# Shaping a minibinder for a Streptomyces carrier domain

The starting design is a 64-residue minibinder that lays two helices against its target, a carrier domain-containing protein from Streptomyces.

Starting design: SEEEREELKRLLEKIAKIMERMAERIEEMEKSGDPETREELRELKRWFGILAEEYEILLERLMQ

Target: MPTPPTPGPPPTAEQVSESVRTLLAEVLQRPPTEVDMTQRLTALPGMDSLHLVQTVVTCEKQWSIQLDEEELFDVRTGDDLCALIRRTANAQEGTL

A model of the two together, with the target as the first chain:
Amino acid sequence: MPTPPTPGPPPTAEQVSESVRTLLAEVLQRPPTEVDMTQRLTALPGMDSLHLVQTVVTCEKQWSIQLDEEELFDVRTGDDLCALIRRTANAQEGTL
Amino acid sequence: SEEEREELKRLLEKIAKIMERMAERIEEMEKSGDPETREELRELKRWFGILAEEYEILLERLMQ
Repeated sequence: MPTPPTPGPPPTAEQVSESVRTLLAEVLQRPPTEVDMTQRLTALPGMDSLHLVQTVVTCEKQWSIQLDEEELFDVRTGDDLCALIRRTANAQEGTL
Repeated sequence: SEEEREELKRLLEKIAKIMERMAERIEEMEKSGDPETREELRELKRWFGILAEEYEILLERLMQ
């Protein structure tokens, strides 16, 4: 478990993926091993619109970011969500 | 319960922004008339309706 982040490199793909998988598992009330990060989020058993928005809001709080609604429409899978989170976090650090 | 109300407000604000974008996308897809997106359009409308219903429930909770 990495220490709380200090100013420095953005989160790794593995860090984000593990966090998102755990969050989805909590929202769906299932073991993390049953969360298929490559499956469409809308097809995950028990998933609905509210659970997805709760997931997004929680991710925004955890990473101190704002996930743009237009970009959220391009998110289909848990892996896609992870990519958006990393991209958004990197943009906040790398902005001119 | 001040913290709970603030978190509920934040959630409602995000829901509203998402619904706004969903409505815009639905309108765009209806204007396009592209048969290849017909099933996606139906799915999007279904999810919009579900989210709109949840929004009303949560808003009612906030107003208490």

On binder helix 1, L11, I15 and I18 gather around target V53, while K14 forms salt bridges with target E60 and E69. Farther along, R21, M22 and R25 meet target F73. On helix 2, W47, L51 and E54 cover the region around target S49 and L50.

All structures and changes in binding described here are computed, and none has been checked by measurement. Each variant is built on the working design, meaning the best so far. Residues belong to the binder unless marked as the target's.

## 1. R21→V and R25→H

Would a variant with R21→V and R25→H outcompete the starting design? Yes, it is predicted to, and it becomes the working design. V21 gives up arginine's salt bridge to target E70 but still rests against target E69, E70 and F73. H25 keeps the contact with target F73 and adds a hydrogen bond to target E70. Compact side chains may suit this patch, though neither replacement is tested alone.

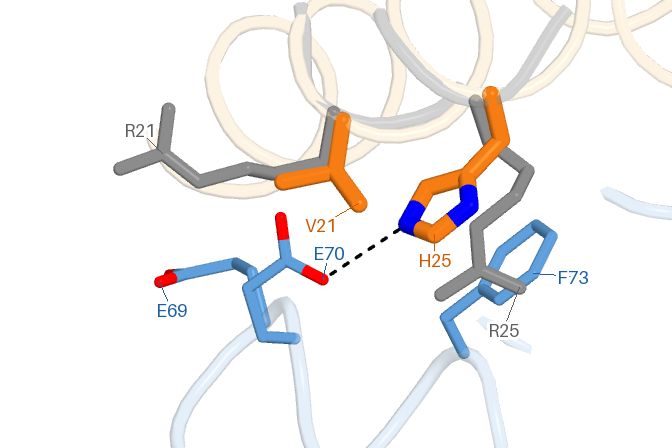
R21→V and R25→H beside target E69, E70 and F73, with old side chains in gray, new ones in orange and target residues in blue. In every panel, a dashed line is a polar contact in that particular model; only those that persist from model to model count as bonds in the text.

## 2. L11→T and L58→I

Do L11→T and L58→I improve or worsen binding? Neither; the prediction looks neutral, and the working design stays. L11 lies against target V53 and Q54, whereas the smaller threonine only grazes target V57. Position 58 loses a faint touch on target L50. K14, I15 and I18 also leave target V53, while I50 meets target D48. The contacts do not explain why these losses cost so little.

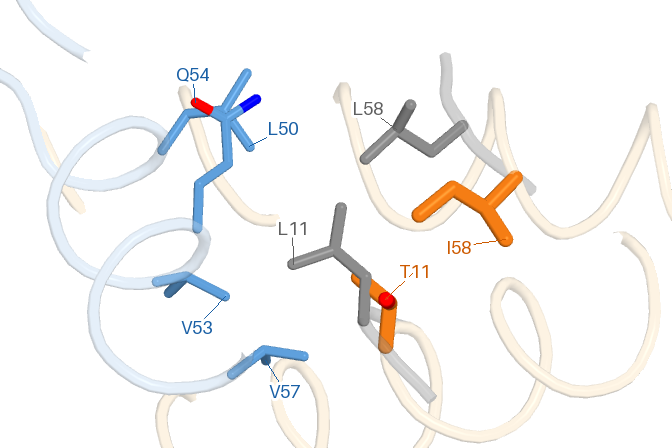
L11→T and L58→I with target L50, V53, Q54 and V57.

## 3. R10→F and K17→M

If R10→F and K17→M were made, would binding suffer? Yes, it is expected to, so neither is kept. R10 brushes target V57 and K61, but phenylalanine finds no lasting partner. M17 lies against target E69 as lysine does. Removing a positive charge beside that glutamate may contribute, as may leaving an aromatic ring without a partner.

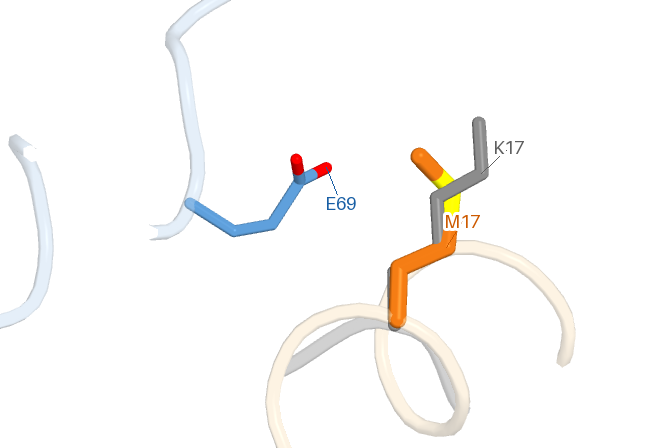
K17→M beside target E69.

## 4. I15→L and E40→R

Would the I15→L, E40→R variant beat the working design for the target? No, it is predicted to lose. On helix 2, the salt bridge from E40 to target R76 gives way to neighbouring positive charges, a plausible penalty. L15 still touches target V53, and L11 gains target L50, but L51 leaves target V53 and E54 leaves target L50. Either replacement could be responsible.

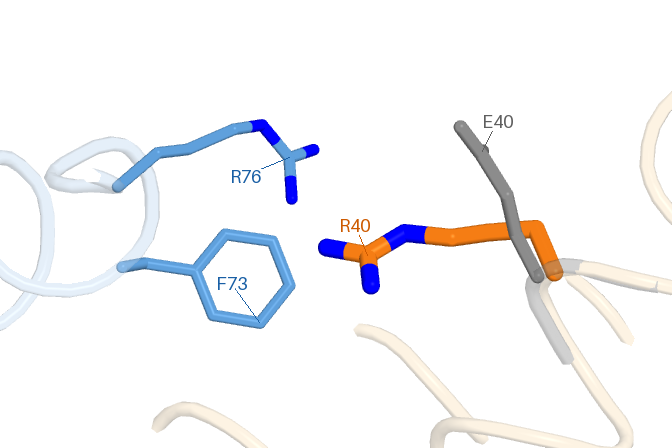
E40→R near target F73 and R76, with the old binder laid onto the new pose.

## 5. E40→L and L51→V

Is binding better or worse with E40→L and L51→V? Worse, by prediction, and both are dropped. Leucine cannot keep the salt bridge to target R76. L51 sits against target S49 and V53, while the shorter valine only skims that serine. W47 also loses target D48, and E54 loses target L50, suggesting that helix 2 sits less snugly.

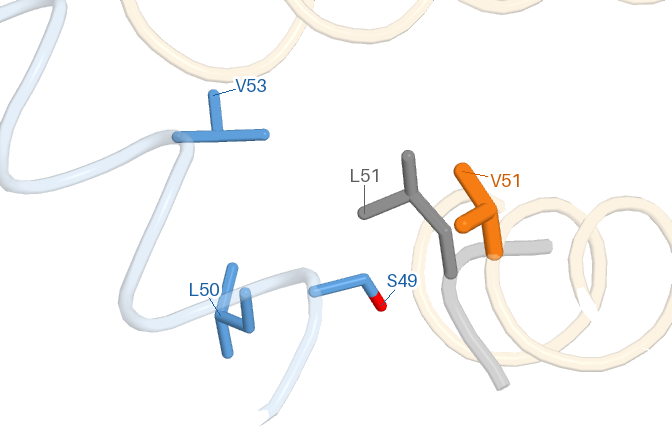
L51→V with target S49, L50 and V53.

## 6. L51→V and E54→T

Would binding suffer with L51→V and E54→T? Yes, modelled binding weakens, and the working design stands. V51 again falls short of target V53, and I18 loses that residue too. T54 stays on target L50 and adds a hydrogen bond to target S49, but this does not rescue the variant. Two losses sharing V51 suggest that leucine's reach matters.

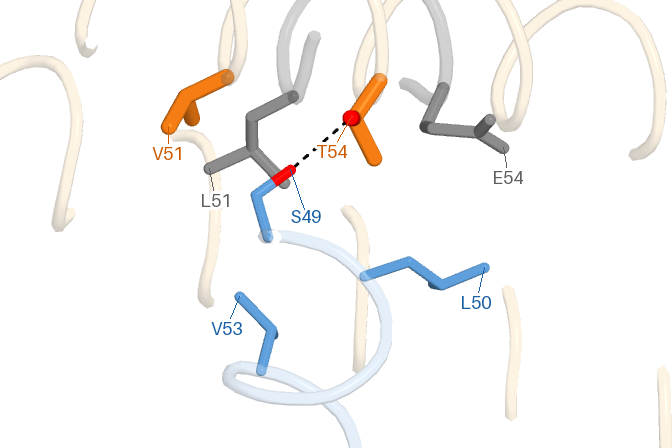
L51→V and E54→T with target S49, L50 and V53.

## 7. I18→Y, V21→R, L44→I and W47→E

Would a variant carrying I18→Y, V21→R, L44→I and W47→E outcompete the working design? No, it is predicted to lose by a wide margin. Beforehand, I18 touches target V53, V21 and L44 meet target F73, and W47 spreads over target T42, M47, D48, S49 and L52. The variant cannot be placed reliably, so its contacts are unknown. Crowding by tyrosine and a new negative charge near target D48 are possible causes.

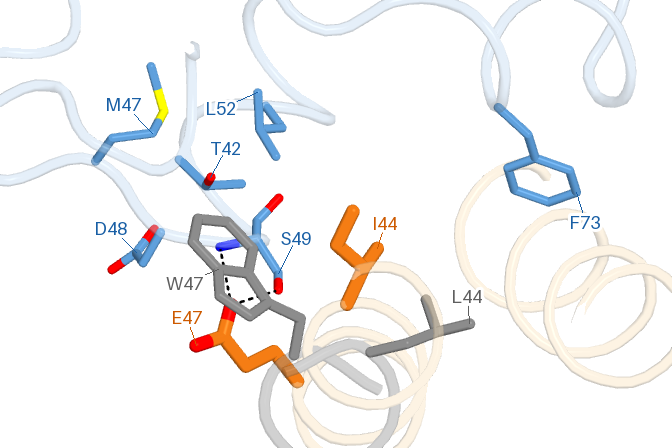
W47→E and L44→I with target T42, M47, D48, S49, L52 and F73.

## 8. V21→D and E54→L

Do V21→D and E54→L help or harm binding? They harm predicted binding greatly and are discarded. In the working design, V21 lies against target E69, E70 and F73, and E54 against target L50. No dependable arrangement emerges for the variant. An aspartate facing those glutamates would probably be repelled, although L54 may share the blame.

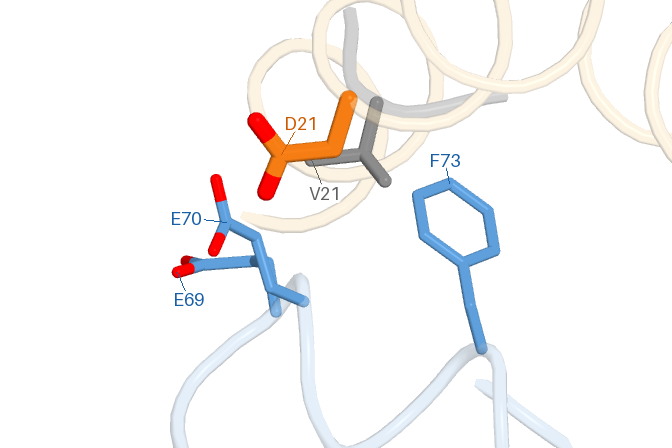
V21→D with target E69, E70 and F73.

## 9. K14→R and I18→T

If K14→R and I18→T were made, would binding weaken? Yes, that is the prediction, so both are left behind. Arginine preserves lysine's salt bridges to target E60 and E69 and its hydrogen bond to the backbone of target L67. T18 still touches target V53, but L11 and I15 no longer do, and H25 loses its hydrogen bond to target E70. A bulkier charged group or a polar threonine may unsettle the nonpolar cluster.

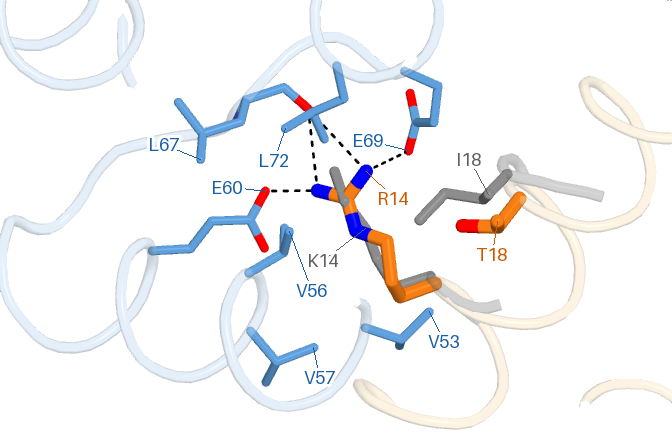
K14→R and I18→T with target V53, V56, V57, E60, L67 and E69.

## 10. I15→L and W47→F

Would the I15→L, W47→F variant win the target from the working design? No, it is expected to lose. Phenylalanine retains target T42 but gives up tryptophan's contacts with target M47, D48, S49 and L52. L15 stays on target V53, and L11 and L58 gain target L50, while V21 leaves target F73. L51 slips off target V53, as in the earlier L15 variant, so the smaller ring may not be the only cause.

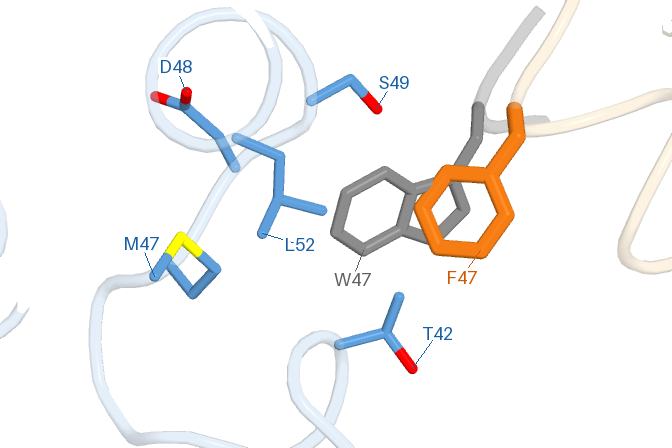
W47→F with target T42, M47, D48, S49 and L52.

## 11. E40→M and L51→P

Do E40→M and L51→P strengthen or weaken binding? They weaken it sharply in the prediction, and neither is kept. Methionine forfeits the salt bridge to target R76, and proline loses leucine's contacts with target S49 and V53. W47 also comes away from target S49, which I50 now touches. Proline lacks the backbone hydrogen that helical bonding uses, so it probably distorts helix 2.

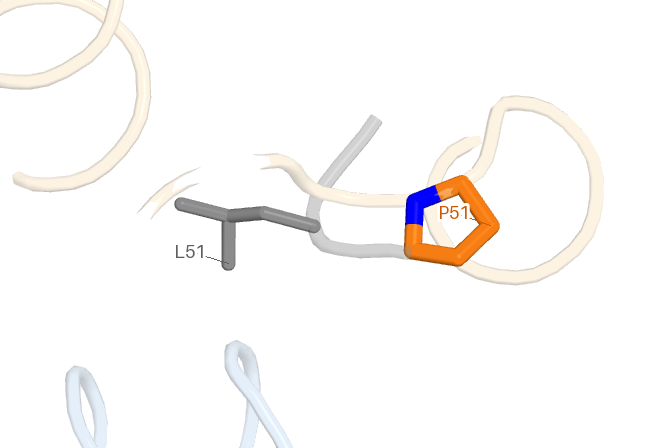
L51→P, with the old binder laid onto the new pose and no target residue near enough to draw.

## 12. I18→V and E24→R

Would binding suffer from I18→V and E24→R? No, it is predicted to improve, and this becomes the working design. E24 holds a negative charge close to target E70, whereas arginine forms a salt bridge with it. The smaller V18 trades isoleucine's firm contact with target V53 for light touches on target V53 and E69. Turning repulsion into attraction is the likelier benefit, though the pair is not separated.

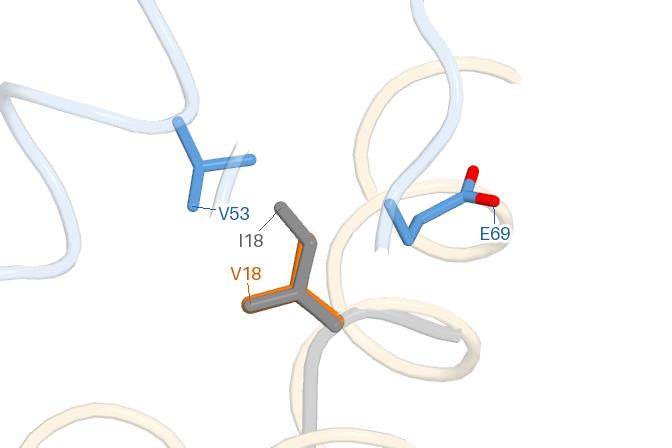
I18→V with target V53 and E69.

## 13. E13→D and E54→N

Would a variant with E13→D and E54→N outcompete the working design? Yes, the prediction favors it, and both replacements carry forward. Position 13 has no stable target contact before or after. N54 rests on target L50 as glutamate does, and I50 gains target D48. A neutral amide may be easier to accommodate beside leucine than a charge, but the contacts offer little explanation.

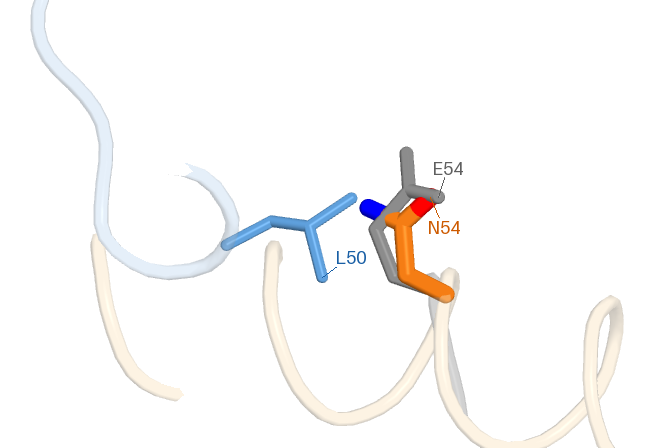
E54→N beside target L50.

## 14. R10→K, H25→L, E40→K and L51→P

Do R10→K, H25→L, E40→K and L51→P improve or worsen binding? They worsen computed binding severely, and all are dropped. Position 10 loses target V57 and position 40 its slight touch on target R76, while L25 stays on target F73. P51 again abandons target S49 and V53, and the backbone hydrogen bond from W47 to target S49 disappears. A helix disturbed by proline would fit both P51 variants.

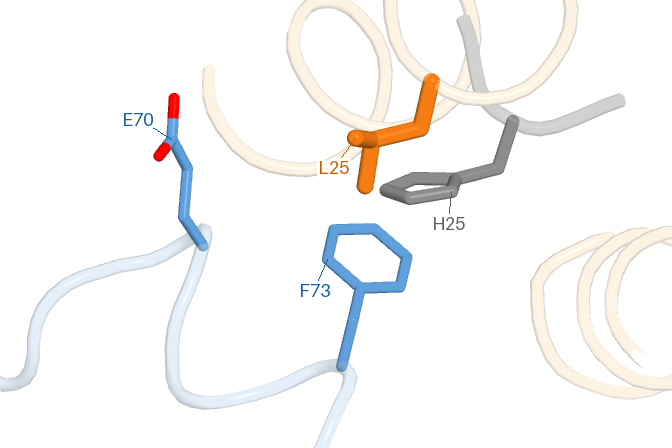
H25→L with target E70 and F73.

## 15. V21→R and N54→E

If V21→R and N54→E were made, would binding suffer? Yes, a large loss is predicted, so V21 and N54 stay. Both replacements restore starting residues. R21 regains its salt bridge to target E70 and touches target F73, but lacks valine's close fit against target E69 and E70. E54 still meets target L50. Elsewhere, L11 leaves target V53 and L44 leaves target F73, suggesting that a salt bridge cannot make up for a poorer overall fit.

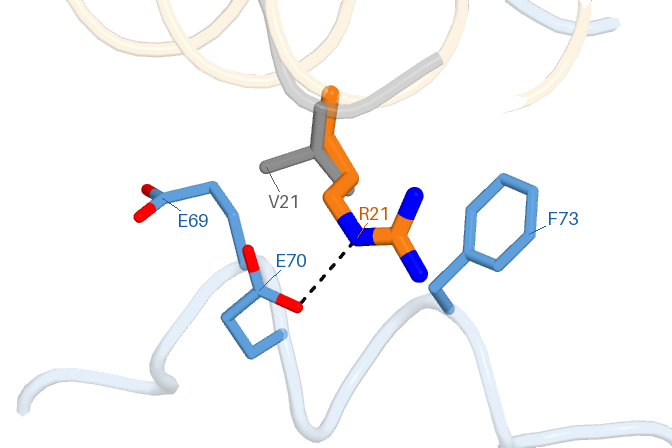
V21→R with target E69, E70 and F73.

## 16. L11→M and L44→H

Would the L11→M, L44→H variant outdo the working design? No, it is predicted to fall behind. Methionine keeps target V53 and Q54 and also reaches target V57, while histidine takes leucine's place against target F73. However, V18 and L51 lose target V53, and E7 loses its salt bridge to target K61. The longer M11 may shift the fit, or the more polar H44 may suit the aromatic ring less well.

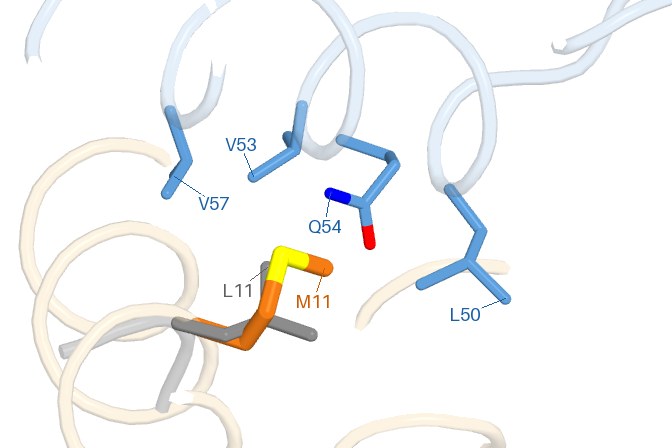
L11→M with target L50, V53, Q54 and V57.

## 17. E7→D, E43→A, R46→K and W47→S

Is binding better or worse with E7→D, E43→A, R46→K and W47→S? Better, by prediction, and all four enter the working design. D7 keeps the salt bridge to target K61, and positions 43 and 46 have no persistent target contact in either form. S47 sheds tryptophan's broad coverage but retains the backbone hydrogen bond to target S49. L51 gains target L50, while I15 leaves target V53 and R10 nears the like-charged target K61. A small residue may let helix 2 settle better, though no single replacement can take the credit.

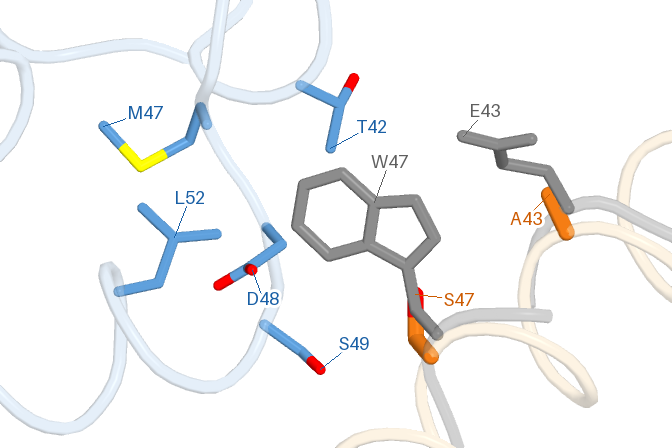
W47→S and E43→A with target T42, M47, D48, S49 and L52.

## 18. H25→K and S47→W

Would binding suffer with H25→K and S47→W? Yes, it is expected to, and neither is kept. K25 stays on target F73 and adds a salt bridge to target E70. Tryptophan recovers its spread over target T42, M47, D48, S49 and L52, and I15 regains target V53. Against these gains, V21 loses target F73. That loss may matter, but the contacts alone do not explain the result.

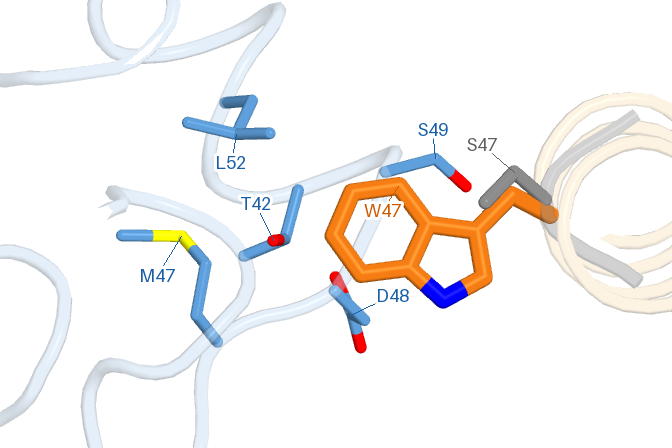
S47→W with target T42, M47, D48, S49 and L52.

## What this target wants from a binder

The best design is variant 17, which also carries the replacements from variants 1, 12 and 13. It is predicted to bind far better than the starting design, and its interface is modelled with confidence.

Final design: SEEEREDLKRLLDKIAKVMEVMARHIEEMEKSGDPETREELRALKKSFGILAENYEILLERLMQ

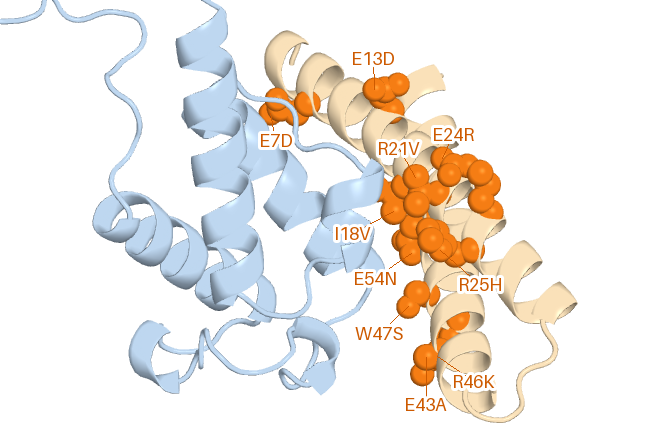
The final complex, with the target in pale blue, the binder in pale orange and side chains that differ from the start as orange spheres.

The predictions favor a nonpolar centre, with L11, V18 and L51 around target V53, and V21 and L44 joining H25 on target F73. Complementary charges surround it: E3 and D7 pair with target K61, K14 with target E60 and E69, and R24 with target E70, while K17 lies beside target E69. On helix 2, they favor neutral N54 against target L50 and a backbone hydrogen bond from position 47 to target S49, for which serine suffices.

Because replacements come in groups, the cautions are inferences. The predictions argue against proline or valine at 51, a charged residue at 21, leucine at 15 and giving up the glutamate at 40, near target R76. They favor side chains that fit together over those that merely add contacts.